The surface we are looking at is mostly helical, a patch of aliphatic side chains with a tyrosine among them and a pair of acidic residues alongside. It belongs to a DUF3263 domain-containing protein from Streptomyces, and the binder covering it is a nanobody of 123 residues. Every structure here, and every verdict on whether a change helps, hurts or leaves binding alone, comes from computation rather than measurement.

Here is the target: MTLPDPEAGSPPPPAGEPAAVPCEPSVLQTIGIRYVLAVAARNLAPSARDRVIREDLGISPTAYFQLLNALLDSVDSLKVDPVTVYRLRRIRDSRREAREGDTP

And here is the starting nanobody: QVQLQESGGGLVQAGGSLRLSCTTSGLTSNTFALSWFRQAPGEEREFVGAILWRSGRTDYADSVKGRFTISRDNAKNTFYLQMNSLKTEDTAVYYCAAQAIDYRTLTLVVGYWGQGTQVTVSS

The predicted pose of the binder on its target:
């Protein structure tokens, strides 16, 4: 019986400190991130890509690309699939640099 | 309220077969997949396979491809894991989970877990 910790006045219960800050993506988050990245990684033609987005993820292509862009900036996506993330980041960053170079 | 309940676990000899069931209720409209995971003692929970909600397409971990099959019965709100050619390394607690995308709050993939069912494969 260890309900009270005799060494502490009012010990917090917190077995495992888990609620504070997750440093690693959960196993569900890991698999979900992989599904989102996989669509972009396949380099499908736009109409096929949009169909896969709707059929496999159940979201619109507009929502998908918003989600994808946010994931590409996250640490969690790098932990899940760094090769794909770096490749997609390079493509995105190259297009951003071209646009910024065109608008002085 | 989202709820998932696994059943069908038990003891089976290596080379044998076992079918797990996951009965679901209250799934959200943004649910995109039902998944199976497993966890052996002292190990992290690992992905086994999934069935995608709209397309019905299935996906499997390499360690189980060709041996495990996921199917669904929408009339019963139930998804299945058929496990064939079982090996001792398949011994684990098996969990089903529902996965959803919440694109309004950014990249959060949220999920709901069942309570788990024990599968023990003896040699």
């Amino acid at each position: 019986m260890t309900l009270p910790d005799p060494e502490a006045g009012s010990p917090p219960p917190p077995a495992g400190e888990p609620a504070a800050v997750p440093c690693e993506p959960s196993v569900l988050q890991t698999i979900g991130i992989r599904y989102v990245l996989a669509v972009a990684a396949r380099n499908l033609a736009p109409s096929a890509r949009d169909r896969v987005i709707r059929e496999d993820l159940g979201i619109s292509p507009t929502a998908y690309f918003q989600l994808l862009n946010a994931l590409l900036d996250s640490v969690d996506s790098l932990k899940v699939d760094p090769v794909t993330v770096y490749r997609l980041r390079r493509i995105r960053d190259s297009r951003r640099e071209a646009r910024e170079g065109d608008t002085p | 309220q989202v709820q998932l309940q696994e059943s069908g676990g038990g003891l089976v000899q290596a080379g044998g077969s076992l079918r797990l069931s996951c009965t679901t209720s209250g799934l959200t409209s943004n649910t995109f997949a039902l998944s199976w995971f497993r966890q052996a003692p002292g190990e992290e929970r690992e992905f086994v396979g999934a069935i995608l909600w709209r397309s019905g397409r299935t996906d499997y971990a390499d360690s189980v491809k060709g041996r495990f099959t996921i199917s669904r019965d929408n009339a019963k709100n139930t998804f299945y894991l058929q496990m064939n050619s079982l090996k001792t390394e398949d011994t684990a607690v098996y969990y089903c989970a529902a996965q959803a995308i919440d694109y309004r709050t950014l990249t959060l993939v949220v999920g709901y877990w069942g309570q788990g069912t024990q599968v023990t494969v003896s040699s």

We number each chain sequentially, without an antibody numbering scheme. At the start, the nanobody's framework residues F37, F47 and W113 cover target V27, L28 and I31. CDR1 rests on target Y35 and L57, CDR2 meets target Y35, E55 and D56, and CDR3 stretches from target L28 to L67. All changes are in the binder, and each round is made from and compared with the best design so far, which we call the reference.

Round 1 makes D59N in CDR2 with Y103R, V109I and Y112S in CDR3, and is predicted to be about neutral, so the reference stays. N59 keeps the hydrogen bond to target Y35, suggesting that this bond needs no charge. In a shifted pose, R103 trades packing on target I59 and A63 for a hydrogen bond to the backbone of target G58, and I109 leaves target G32. Gains and losses may cancel.

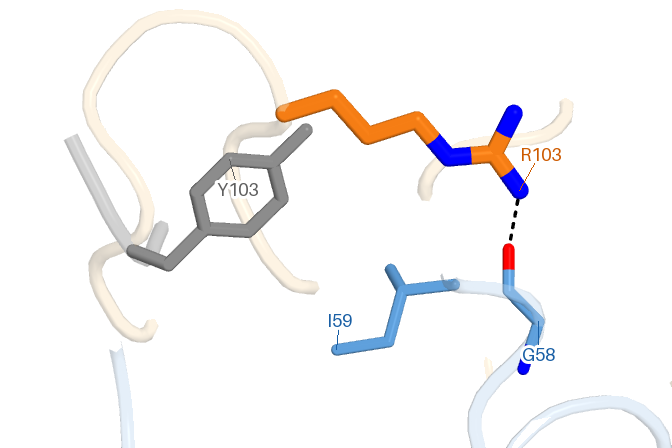
Y103R beside target G58 and I59, with the old binder laid onto the new pose, the old side chain gray, the new one orange and target residues blue. Dashes in these pictures mark polar contacts in a single prediction; the text counts only contacts that most of the models share.

Round 2 tries L52G and S55Y in CDR2, and predicted affinity is far lower. In the reference, L52 lies against target Y35 and D56, while S55 hydrogen-bonds to target D56 and the backbone of E55. The variant cannot be placed reliably, so we can only infer that glycine removes useful packing or that tyrosine crowds a small polar site.

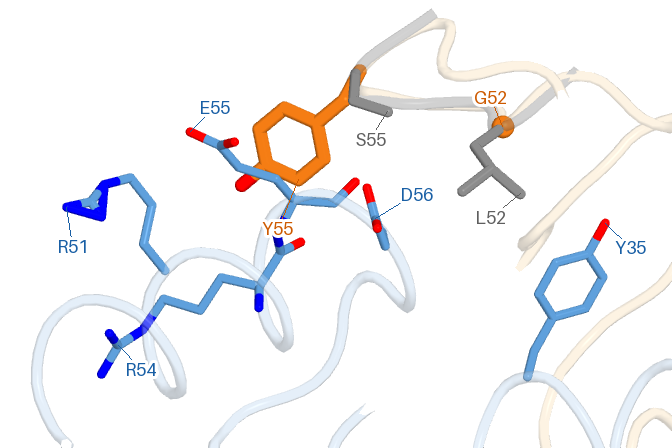
S55Y and L52G, laid onto the reference pose near target Y35, E55 and D56.

In round 3, F32W in CDR1 joins R54H, S55T and D59Q in CDR2, and the design scores far below the reference. No dependable pose emerges. F32 normally sits against target Y35 and L57, where tryptophan may be too large, but the other changes all alter contacts with target E55, D56 or Y35, so we cannot single one out.

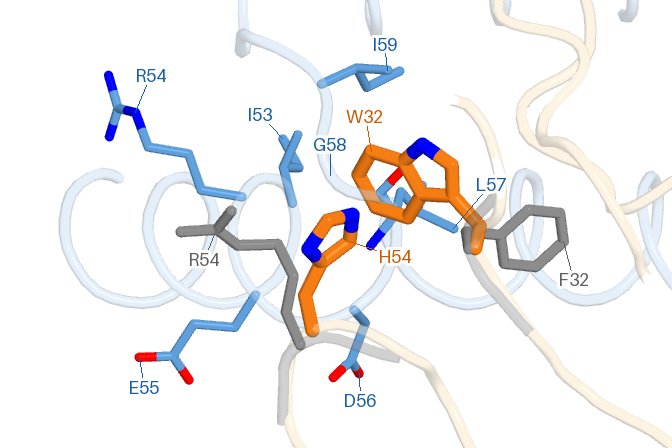
F32W and R54H on the reference pose, with target residues I53 through I59.

Round 4 pairs I101V with L106F in CDR3 and is predicted to be deleterious. I101 rests on target L57 and L67, whereas the shorter valine only grazes L67. F106 picks up target Q66, but the pose moves and binder S55 stops packing against target E55. The new contact apparently fails to repay the losses.

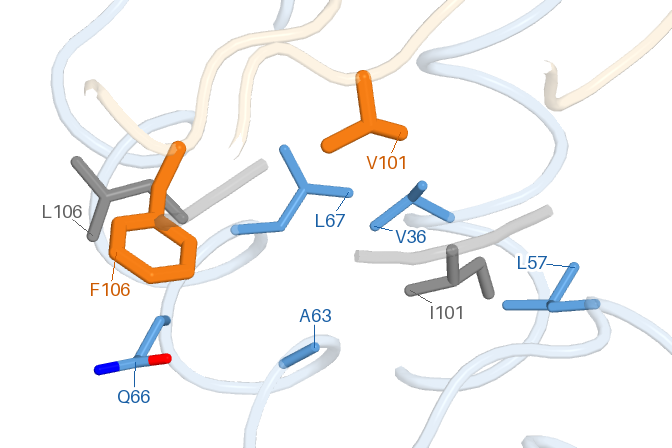
L106F and I101V among target V36, L57, A63, Q66 and L67.

With F32M, D59T, T107S and V109L, round 5 has lower predicted affinity. M32 still meets target Y35 and L57, T59 still hydrogen-bonds to that tyrosine, and S107 remains marginal. L109 moves from target G32 to Q29, and the shifted pose costs binder S55 its packing on target E55. With so much preserved, the contacts explain little.

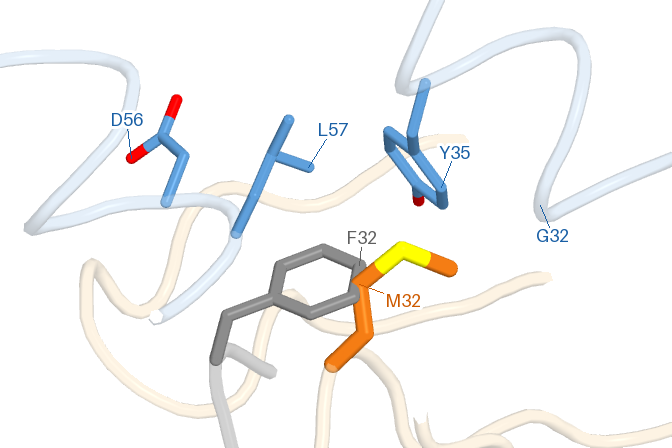
F32M with target G32, Y35, D56 and L57.

Round 6 brings F32R, A98K, Q99L and I101D, a set predicted to be strongly deleterious. There is no trustworthy pose to inspect. F32 and I101 both lie on target L57, and putting charges against a leucine is probably costly. Leucine at 99 also cannot make the glutamine's hydrogen bond to the backbone of target L28, though this round cannot tell us whether that matters.

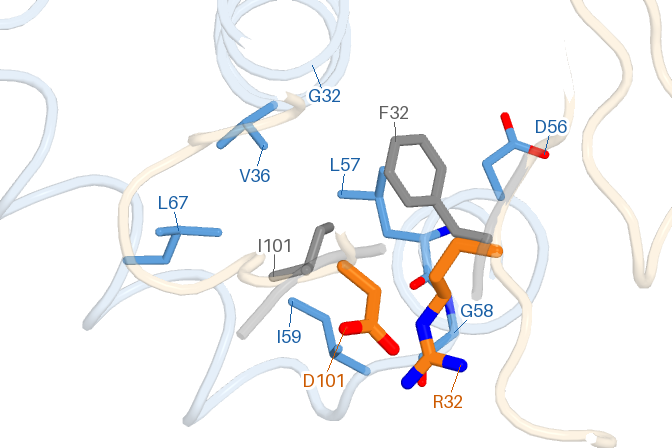
F32R and I101D on the reference pose, near target G32, V36, L57 and L67.

Round 7, Q99R with L106E in CDR3, scores far below the reference. Q99 sits against target L28 and L106 skims target L67, so both changes bring charge toward a leucine. The variant's placement is uncertain, but stripping water from those charges is a plausible penalty.

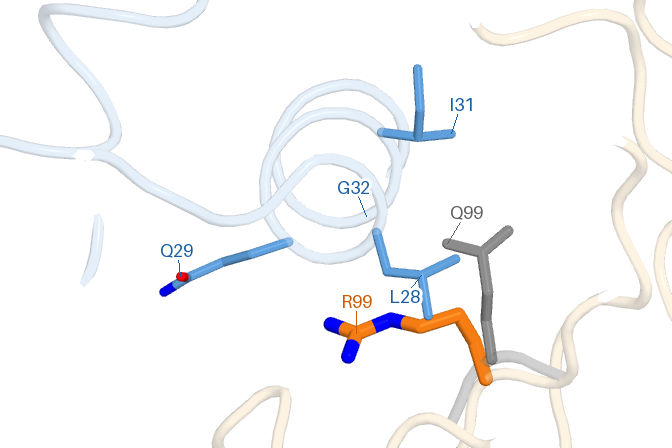
Q99R on the reference pose, beside target L28, Q29, I31 and G32.

For round 8 we have R57H and Q99F, and predicted affinity is much lower. Again the complex has no reliable arrangement. Histidine, shorter and mostly uncharged, is unlikely to keep the salt bridge from binder R57 to target D56, and a rigid ring at 99 may fit poorly against target L28.

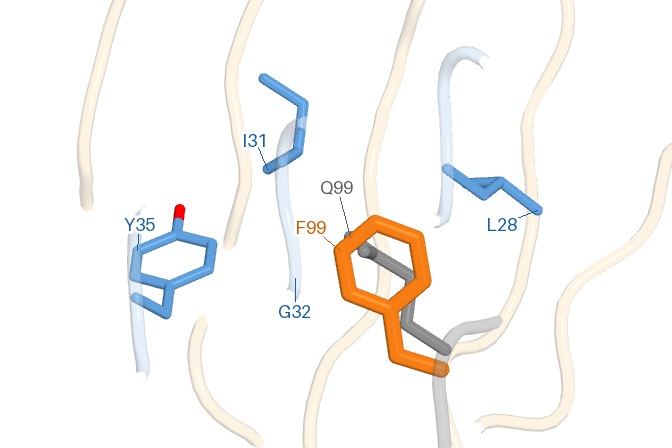
Q99F on the reference pose, beside target L28, I31, G32 and Y35.

Round 9 makes L106I and G111P in CDR3 and scores below the reference. Both residues gain contact, I106 with target A63, Q66 and L67, and P111 with target L28. But the pose shifts, breaking the hydrogen bonds from binder S55 and Q99 to the target backbone at E55 and L28. Local packing seems to come at a price elsewhere.

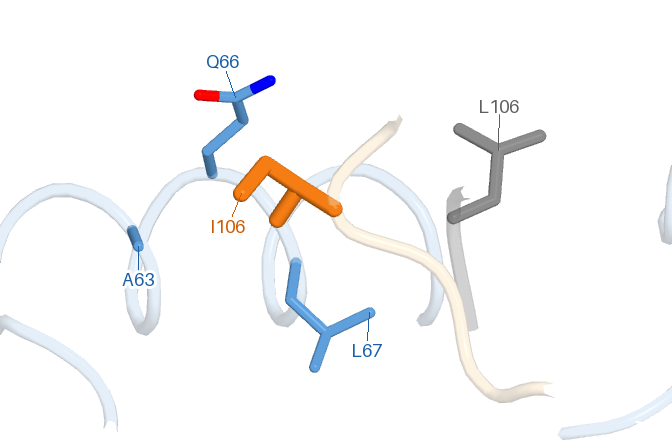
L106I with target A63, Q66 and L67.

F32N, L52R, T107L and V109I make up round 10, which is predicted to be highly deleterious. No convincing pose is found. F32 and L52 both give target Y35 a nonpolar partner, and making both polar is a likely cause, although the CDR3 changes near target L67 and G32 may contribute.

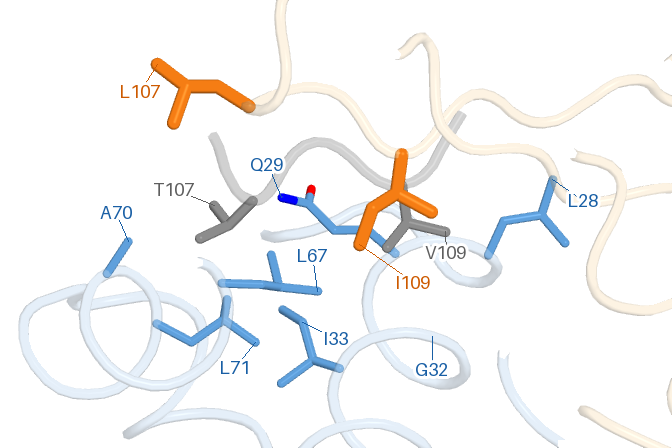
V109I and T107L on the reference pose, near target Q29, G32, I33 and L67.

Round 11 combines R54K and G111F, and predicted affinity falls far below that of the reference. Binder R54 leans on target E55, and G111 just brushes target L28. Lysine keeps the charge, so suspicion falls on a large ring replacing glycine, but without a reliable pose this remains a guess.

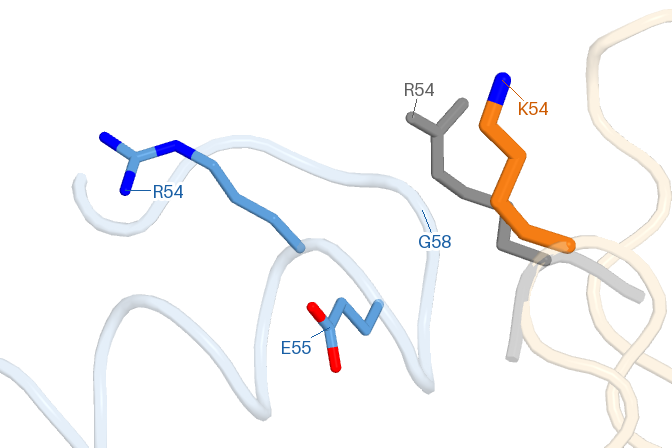
Binder R54K on the reference pose, beside the target's own R54, E55 and G58.

Round 12 tries F32Y, R57E, L106N and Y112F, and scores far below the reference. Y32 adds contact with target G32, and N106 hydrogen-bonds to target Q66. However, reversing the charge at 57 removes the salt bridge to target D56. In the shifted pose, binder S55 lets go of target E55, and binder D59 leaves target Y35 for a salt bridge with target R34. The disruption of CDR2 probably outweighs the gains.

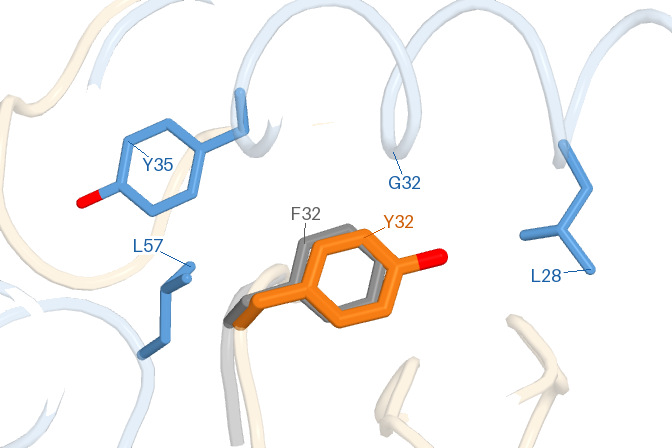
F32Y with target L28, G32, Y35 and L57, the old binder laid onto the new pose.

In round 13, I101V and T107R in CDR3 are predicted to be deleterious. The pose moves, and V101 keeps target L67 but exchanges target L57 for I59. R107, like the threonine, hardly reaches target L67. Both rounds containing I101V fare worse, hinting that isoleucine fits better, though neither tests it alone.

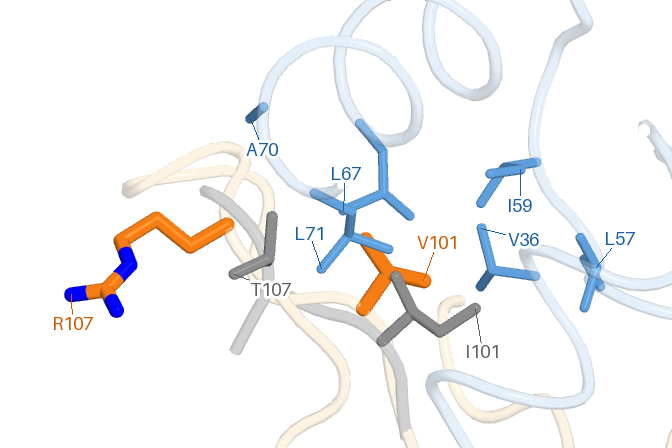
I101V and T107R among target L57, I59, L67 and A70.

Round 14 makes R57K, I101L, V109I and G111N, and predicted affinity is far lower. The first three look conservative, yet they reshape contacts with target D56, L57, L67 and G32, while the fourth adds a side chain near target L28. No pose is secure enough to show which matters.

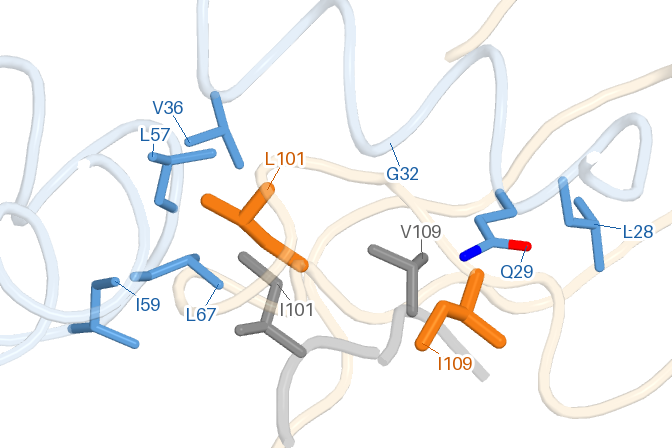
V109I and I101L on the reference pose, near target Q29, G32, L57 and L67.

Round 15 makes A33L, R54A, Q99L and V110P, and is predicted to be beneficial, so it becomes the reference. In CDR1, L33 reaches target Y35, where alanine made no lasting contact. In CDR3, L99 gives up the hydrogen bond to target L28 and lies against both L28 and Q29. A54 and P110 touch the target only lightly. As the pose shifts, binder F32 gains target G32 and V36, binder S55 switches its hydrogen bond from the backbone of target E55 to that of D56, and binder I101 loses target L57. Broader nonpolar contact along the helix may explain the gain, but no single change can take the credit. Q99L also appeared in round 6, in very different company.

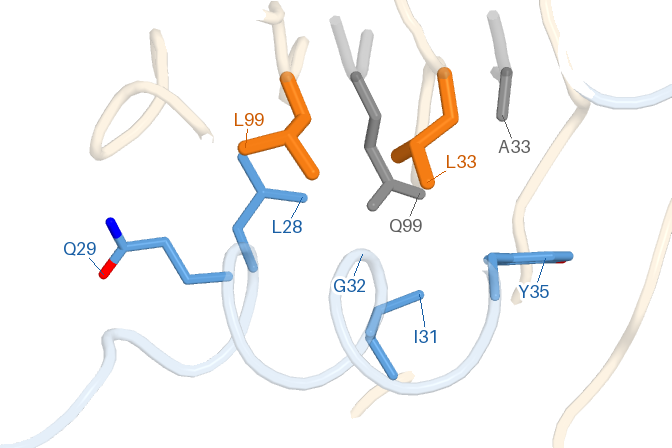
Q99L and A33L with target L28, Q29, I31, G32 and Y35.

Round 16 adds L106M and V109D in CDR3, and predicted affinity is higher, so both are carried into a new reference. L106 had come to rest on target Q66, and the flexible methionine spans target A63, Q66 and L67. V109 only grazed target Q29, whereas D109 makes a backbone hydrogen bond with it. Either could help, and a backbone bond is no evidence that the charge itself is useful.

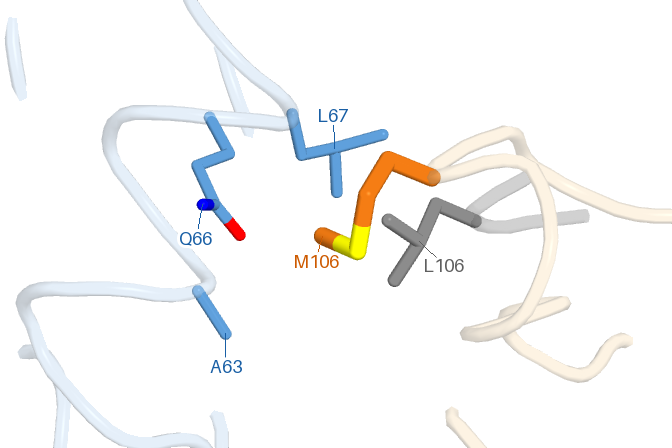
L106M with target A63, Q66 and L67.

Round 17 tries L52N in CDR2 and L108P in CDR3, and scores far below the reference, which stays. N52 keeps target D56 but loses Y35. P108 still covers target G32 and I33 and adds L71, but the backbone hydrogen bond to target Q29 disappears, plausibly because proline has no amide hydrogen. The pose also shifts, removing contacts made by binder F32, S55 and L99 and bringing binder R57 near the like charge of target R42.

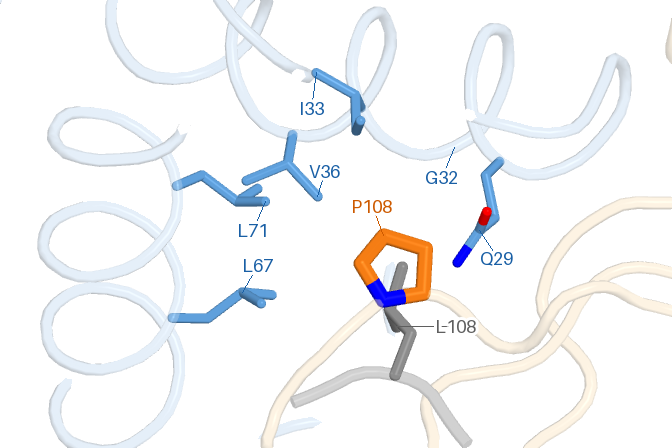
L108P among target Q29, G32, I33 and L71.

The best design overall is the one from round 16, carrying A33L, R54A, Q99L, L106M, V109D and V110P. It scores far above the start, and its interface is predicted with confidence.

Here is its sequence: QVQLQESGGGLVQAGGSLRLSCTTSGLTSNTFLLSWFRQAPGEEREFVGAILWASGRTDYADSVKGRFTISRDNAKNTFYLQMNSLKTEDTAVYYCAALAIDYRTMTLDPGYWGQGTQVTVSS

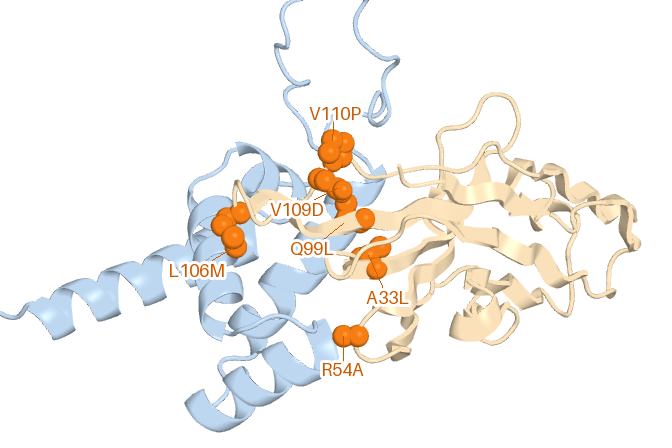
The whole final complex, with the target pale blue, the binder pale orange and side chains that differ from the start as orange spheres.

So what does this target want? The predictions favor nonpolar cover along the target helix from V27 to V36, supplied by binder F37, F47 and W113 in the framework, F32 and L33 in CDR1, L52 in CDR2, and A97, L99 and L108 in CDR3. Around target A63 to L67, they favor binder I101, Y103 and M106. Polar contacts complete the interface: a small serine at binder 55 and an arginine at 57 for target D56, a hydrogen-bonding side chain at 59 for target Y35, and backbone at 108 and 109 free to bond with target Q29.

The predictions disfavor designs that put charge at binder 32, 99 or 101, remove the leucine at 52, replace R57 or G111, or put proline at 108. Because every round changes several residues, these are patterns across combinations. Together they favor extending nonpolar contact with moderately sized side chains while keeping the polar links to target Y35, D56 and Q29.